# Mutational trials of a minibinder against an SRPBCC family protein from Evansella

Target sequence: MMADIHQEIKVDASLNEVYAFLANPENRTELYVNVAEVTKLGEGEGWEKGDRFKEIRDLSNRKVSTDYKIVDLQDNQRVVYESSAAGMKMVYEYFCEEVGEGTRVRFTADIKTTGIRTKLTRPLLIRMLKKEEHDHLINLYDQLTS

Starting binder sequence: DEENKEEKFEKKVAYPEELLRELERLERRDDDDDRRRRREDIRRLRKELRKQLEDLAEAMEEEGDDDLSQQIYKATIQLN

The predicted pose of the binder on its target:
């Protein structure tokens, strides 16, 4: 089974550093150009499986808010985030593995749609989003190797 | 009429898809011929595609499909 978007990158940083960066949703402000704010929903400090967060993106004439849930956190191995919206759900997965002195990150994004309009729009969205997801992996590299 | 509305929506998605294909064709690195014109065309297509996607997102919002509207707005990020 193939994901809608599949990207990978090798980062010249340790497995622990890469995983820790990806497992902290607040770092999404460094990965995506227009993410202005990430806020934990609920109580407590730190991040655990089942925690939720809100991501706010600044666009030219509006703010877009998306709620996410941390579906999985496996230390030094796997991070899974899932957005929740009627008719369209994004599932982002990062898999980390040590390669030499660096870390390989395999990223997938799946866009699950229900309803006619979301299904008709899905191919356009997949094509538009591939570049952003490629760029966010480049930003990950830059953040951890500069 | 539901059939008519769905056909109109398919057309509203088809034009942005066409613009994106043309944009992707122009953005491929190619020969040296007329690079200034190519850059101007790319800029024009990016602006037009952004406008079309914003119009589509606004239409979806007016029909109460806020989630789809938000995803379309997020996609316009790639056209900055």
């Amino acid at each position: 089974m193939m994901a809608d978007i599949h990207q990978e990158i090798k980062v010249d940083a340790s497995l622990n550093e890469v995983y820790a960066f990806l497992a902290n949703p607040e770092n999404r402000t460094e990965l995506y150009v227009n993410v202005a704010e990430v806020t934990k929903l609920g109580e407590g400090e730190g991040w655990e499986k089942g925690d939720r967060f809100k991501e706010i993106r600044d666009l030219s004439n509006r703010k877009v808010s998306t709620d996410y849930k941390i579906v999985d956190l496996q230390d030094n191995q796997r991070v899974v985030y899932e957005s929740s919206a009627a008719g369209m759900k994004m599932v982002y997965e990062y898999f980390c593995e040590e390669v030499g002195e660096g870390t390989r990150v395999r990223f997938t994004a799946d866009i699950k749609t229900t309803g006619i309009r979301t299904k008709l729009t899905r191919p356009l969205l997949i094509r538009m989003l591939k570049k952003e997801e490629h760029d966010h992996l480049i930003n990950l590299y830059d953040q951890l190797t500069s | 009429d539901e059939e008519n509305k769905e056909e109109k929506f398919e057309k509203k998605v088809a034009y942005p898809e066409e613009l994106l294909r043309e944009l992707e064709r122009l953005e491929r690195r190619d020969d040296d011929d007329d690079r200034r014109r190519r850059r101007e065309d790319i800029r024009r297509l990016r602006k037009e595609l952004r406008k079309q996607l914003e119009d589509l997102a606004e239409a979806m919002e007016e029909e109460g499909d806020d989630d789809l509207s938000q995803q379309i707005y997020k996609a316009t990020i790639q056209l900055n």

Nothing was measured in the laboratory; all structures and effects described here were computational predictions.

## Trial 1

L20M/Q71R was predicted to impair binding relative to the starting design, the first incumbent. Binder Met20 kept the leucine's contacts with target Arg127 and Met128. Binder Gln71 had lain against target Met88 and Leu125, whereas Arg71 exchanged Leu125 for Met90. Placing a charge among these nonpolar side chains may have been costly.

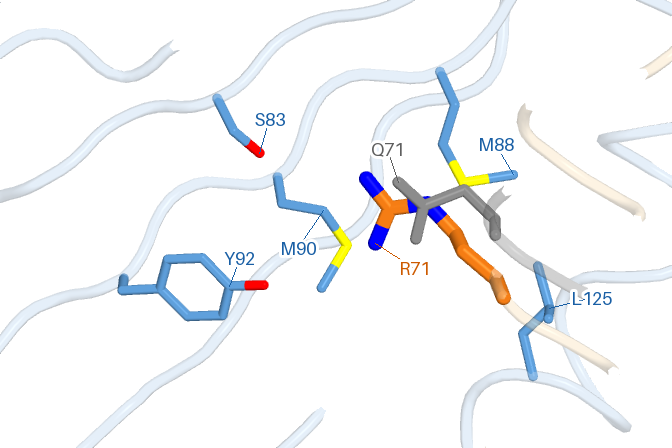
Q71R near target Met88, Met90 and Leu125, with the old side chain gray, the new one orange and target residues blue. The close-ups each come from a single predicted structure, whose polar contacts are dashed; some don't hold up in repeat predictions, and the text doesn't count them.

## Trial 2

With L53A/D65M/Y73L, predicted affinity decreased. Binder Met65 made fuller contact with target Arg117 than the aspartate had, and Leu73 stayed against target Arg62. However, shortening binder Leu53 removed a marginal contact with target Leu124, and binder Ile72 left target Thr121. The two smaller side chains may have loosened the packing.

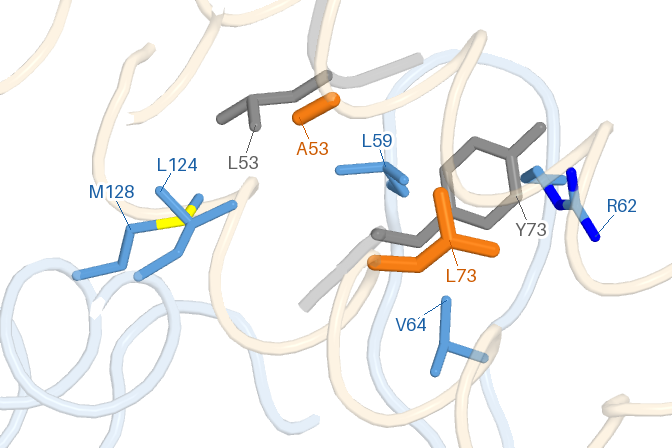
Y73L and L53A with target Arg62, Leu124 and Met128.

## Trial 3

I72H/Y73F/I77V gave a poorer predicted binder, and the pose shifted. In helix 3, position 72 moved from target Thr121 to Met90, and position 73 from target Arg62 to Leu124. The shorter Val77 lost the isoleucine's contacts with target Asn34 and Leu59. The original residues probably helped to orient this helix.

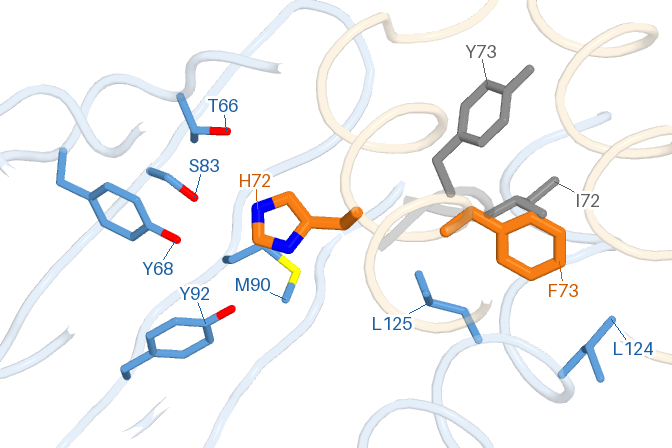
I72H and Y73F near target Met90 and Leu124, with the old binder laid onto the new pose.

## Trial 4

R21D/K74I/Q78A was predicted to improve binding and became the incumbent. Binder Arg21 had sat near target Arg127, a like charge, with which Asp21 now formed a salt bridge. Replacing binder Lys74 removed a similar pairing with target Arg57, leaving an isoleucine that grazed target Met88 and Leu129. Ala78 gave up a hydrogen bond to the backbone of target Glu132 but added contact with Met128. Relief of repulsion was a plausible explanation, although no mutation was tested alone.

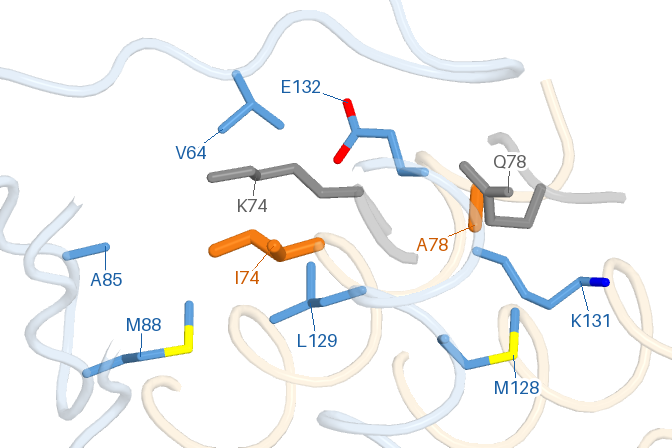
K74I and Q78A with target Met88, Met128, Leu129, Lys131 and Glu132.

## Trial 5

F9Y/E24N/A78S was predicted to be very harmful. Binder Phe9 had rested against target Arg117, Leu120 and Thr121, but Tyr9 retained only Arg117. Neutral Asn24 lost the salt bridge to target Arg127, and Ser78 kept target Lys131 but not Met128 or Glu132. The added hydroxyls may have suited these snug positions poorly.

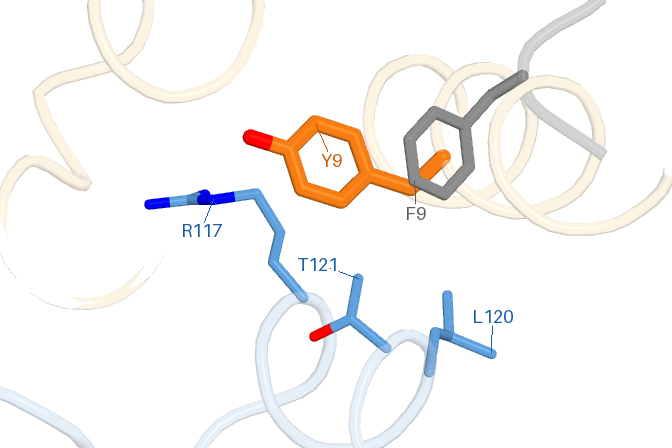
F9Y with target Arg117, Leu120 and Thr121.

## Trial 6

Predicted affinity decreased sharply with E24R/E63L. Binder Glu24 and Glu63 had formed salt bridges with target Arg127 and Arg117, respectively. Arg24 only brushed target Pro123, Leu63 found no lasting partner, and the pose shifted. The two acids had probably helped to anchor the binder along this basic target helix.

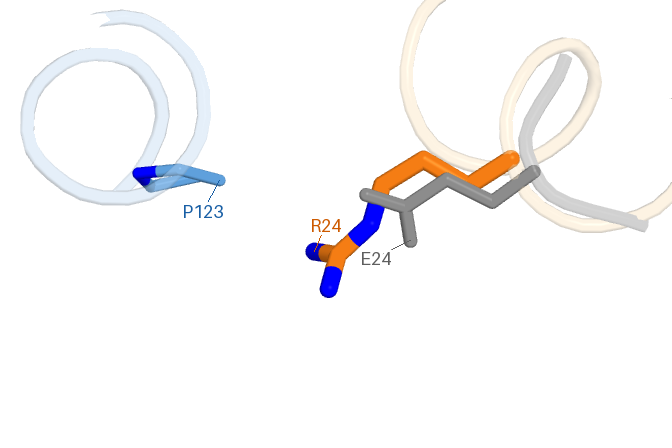
E24R near target Pro123, with the old binder laid onto the new pose.

## Trial 7

F9M/V13N/E54Q was predicted to destabilize the complex severely, and no reliable binding mode emerged. In the incumbent, binder Phe9 and, marginally, Val13 had met the target surface around Leu120 and Thr121, while Glu54 hydrogen-bonded to target Ser60. Losing the aromatic ring and adding a polar amide nearby may have disrupted this nonpolar patch.

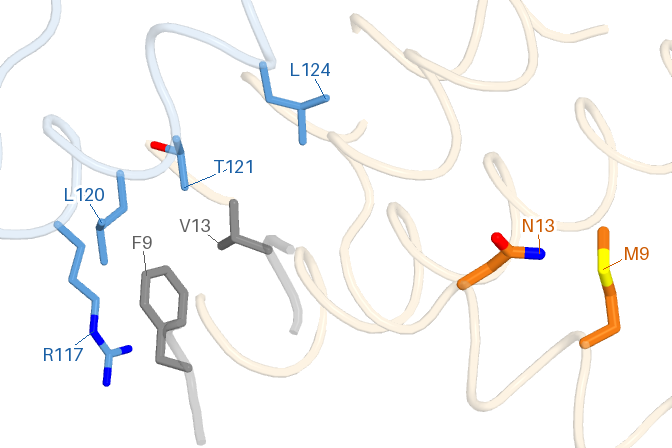
F9M and V13N near target Arg117, Leu120, Thr121 and Leu124, with the variant laid onto the earlier pose.

## Trial 8

F9I/M60L/Q71V was predicted to be harmful. Of the phenylalanine's three target partners, binder Ile9 kept only Leu120, and Leu60 lost the methionine's contact with target Arg117. Val71 added target Leu125 to its Met88 contact, apparently without making up for the thinner coverage of Arg117.

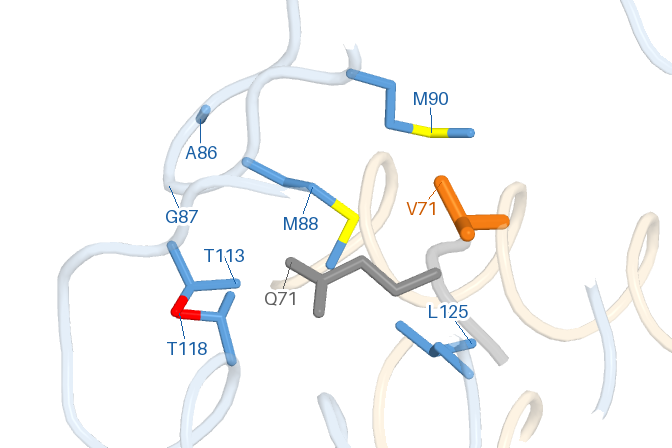
Q71V with target Met88, Met90 and Leu125.

## Trial 9

Predicted affinity increased with E17L/D65M/L79F, which became the incumbent. Leu17 replaced a charged binder residue against target Leu124, which also gained contacts from binder Pro16 and Leu53. Met65, in the loop before helix 3, reached target Arg117 where the aspartate had no steady partner. Phe79 presented a broader side chain to target Met128. Better nonpolar packing was the likely benefit, though D65M had also appeared in the unfavorable trial 2.

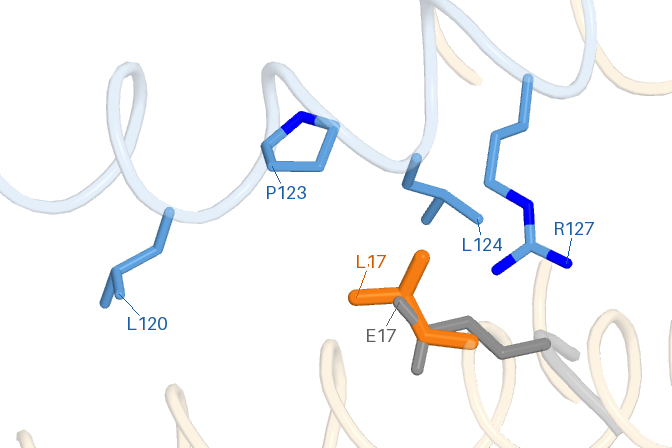
E17L with target Leu120, Pro123, Leu124 and Arg127.

## Trial 10

The P16Q/D41E/E61R variant was a poorer predicted binder. Binder Gln16 still met target Leu124, and position 41 made no stable target contact in either form. The clearest change was the charge reversal at binder Glu61, which abolished its salt bridge with target Arg62.

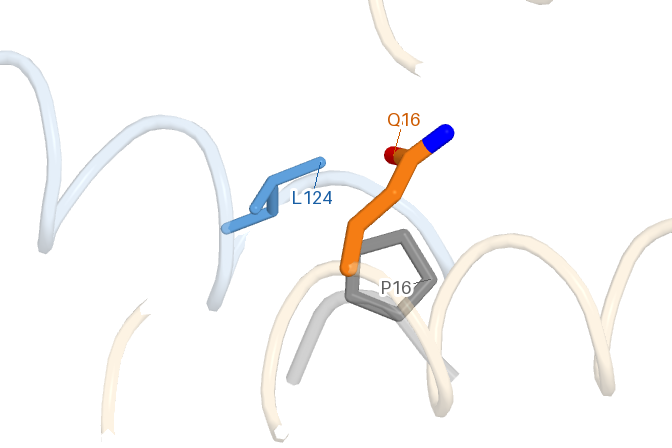
P16Q with target Leu124.

## Trial 11

L20D/D21T/T76I was predicted to destabilize the complex. Binder Asp20 formed salt bridges with target Arg127 and Lys131, where leucine had simply leaned on Arg127. However, Thr21 lost the aspartate's bridge to Arg127, and Ile76 lost a faint contact with target Met128. Moving the acid from position 21 to 20 may have cost more in burying a charge than the new pairs returned.

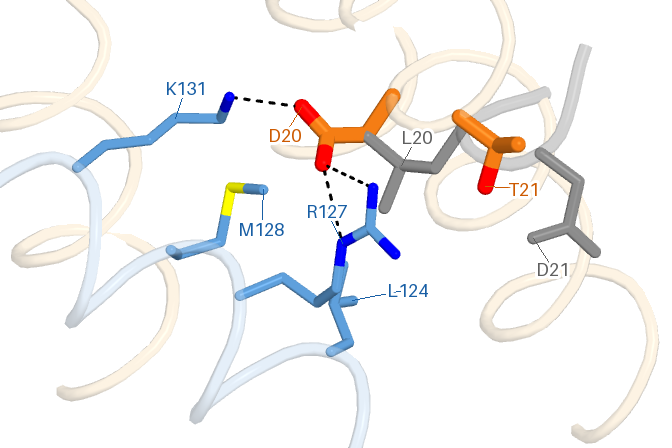
L20D and D21T with target Arg127, Met128 and Lys131.

## Trial 12

E61K/L68F/A75T was predicted to impair binding. Binder Lys61 turned the salt bridge with target Arg62 into a like-charge encounter. Phe68 spread onto target Gly87, Met88, Thr113 and Leu125 but lost the leucine's contact with Thr121, while Thr75 retained target Met128 and Leu129. Repulsion or crowding may have outweighed the wider contact.

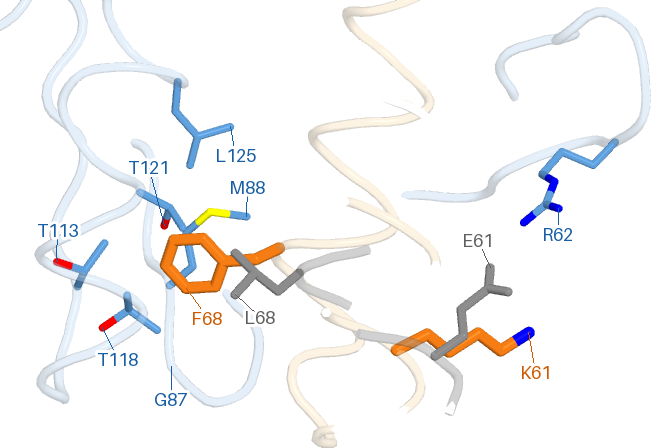
L68F and E61K with target Arg62, Met88, Thr118 and Leu125.

## Trial 13

V13E/L56E/F79H was predicted to be severely harmful, leaving no dependable model of the complex. Binder Val13 had lain at the edge of target Leu120 and Thr121, Leu56 near target Leu124, and Phe79 against target Met128. Charged or polar replacements probably suited this surface poorly and may also have disturbed the binder's core.

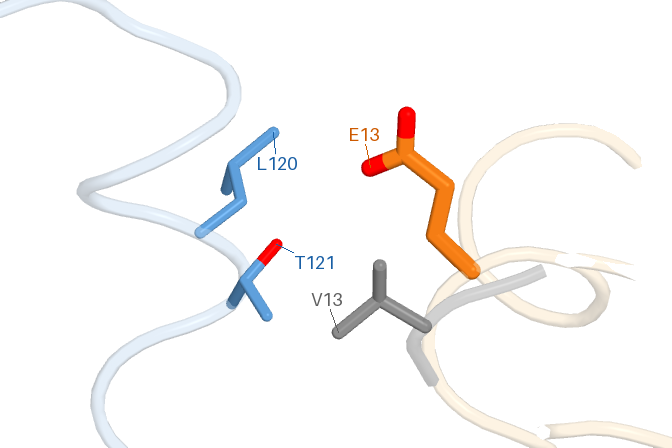
V13E near target Leu120 and Thr121, with the variant laid onto the earlier pose.

## Trial 14

E18K/Q70D/T76A was predicted to be harmless but no real gain, so the incumbent stayed. Binder Asp70 kept the glutamine's contact with target Val64 and added a salt bridge to target Arg62, while positions 18 and 76 had little or no target contact. Helix 3 lost packing against target Thr121, Leu125 and Leu129, perhaps cancelling the benefit.

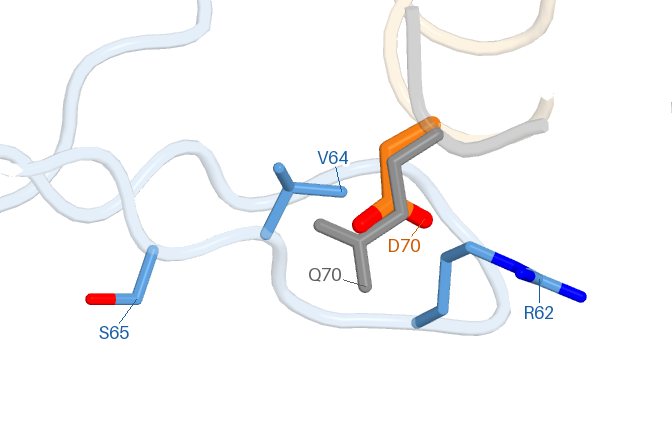
Q70D with target Arg62, Val64 and Ser65.

## Trial 15

E6L/F9I/E61R produced a much poorer predicted binder. Binder Leu6 exchanged a salt bridge with target Arg117 for packing against Ile116, Arg117 and Leu120. Ile9 lost the phenylalanine's contact with target Leu120, and Arg61 again gave up the bridge to target Arg62. Both F9I and E61R had featured in earlier declines, making them the likelier causes.

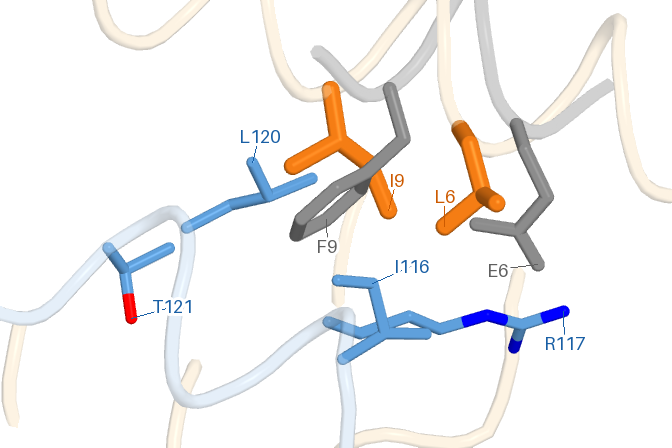
F9I and E6L with target Ile116, Arg117, Leu120 and Thr121.

## Trial 16

E6L/Q70D was predicted to stabilize the complex and became the incumbent. Binder Leu6 lay against target Ile116 and Arg117, and binder Glu2 took over the salt bridge to Arg117 that Glu6 had made. Asp70 again paired with target Arg62 while touching Val64. Their companion mutations may have masked a benefit in trials 14 and 15.

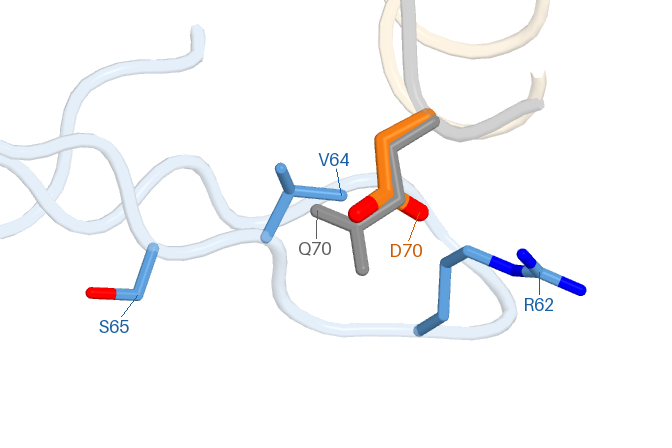
Q70D beside target Arg62 and Val64.

## Trial 17

F9I/Q71V was predicted to impair binding greatly. Binder Ile9 lost target Arg117 and Leu120 and only grazed Thr121, while Val71 kept target Met88 but lost Leu125. Binder Glu63 also lost its bridge to target Arg117. The shorter, branched side chains probably could not fill the space as the originals had.

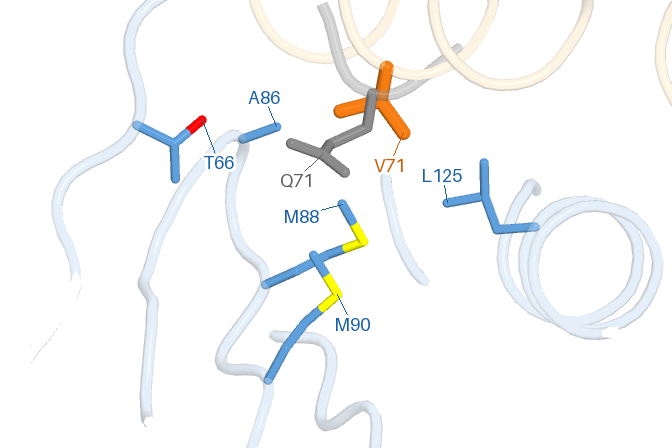
Q71V with target Met88, Met90 and Leu125.

## Final design and target preferences

The best design came from trial 16 and carried E6L/E17L/R21D/D65M/Q70D/K74I/Q78A/L79F. It was a far better predicted binder than the start, with a confidently modelled interface.

Final binder sequence: DEENKLEKFEKKVAYPLELLDELERLERRDDDDDRRRRREDIRRLRKELRKQLEDLAEAMEEEGMDDLSDQIYIATIAFN

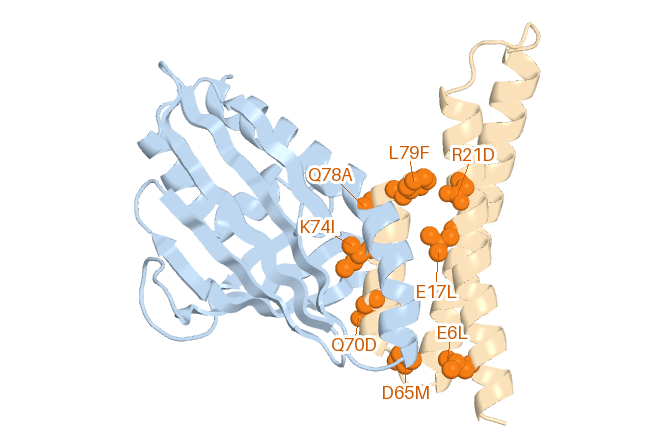
The final complex, with the target pale blue, the binder pale orange and side chains that differ from the start as orange spheres.

Because mutations were always combined, preferences at single positions remained inferences. The predictions favored nonpolar cover for the target surface from Ile116 to Leu129: binder Leu6 and Phe9 around target Ile116, Arg117 and Leu120, binder Val13 and Leu17 on target Leu124, and binder Phe79 on target Met128. In helix 3, they favored uncharged Ile74 beside target Arg57, a small Ala78, and retention of Gln71 against target Met88 and Leu125. They also favored acidic partners for the target's arginines: binder Glu2 and Glu63 for Arg117, Asp21 and Glu24 for Arg127, and Glu61 and Asp70 for Arg62.

The changes to avoid, according to the predictions, were replacing binder Phe9 or Gln71, putting basic residues at positions 24 or 61, and introducing polar or charged residues at positions 13, 20, 56 or 79.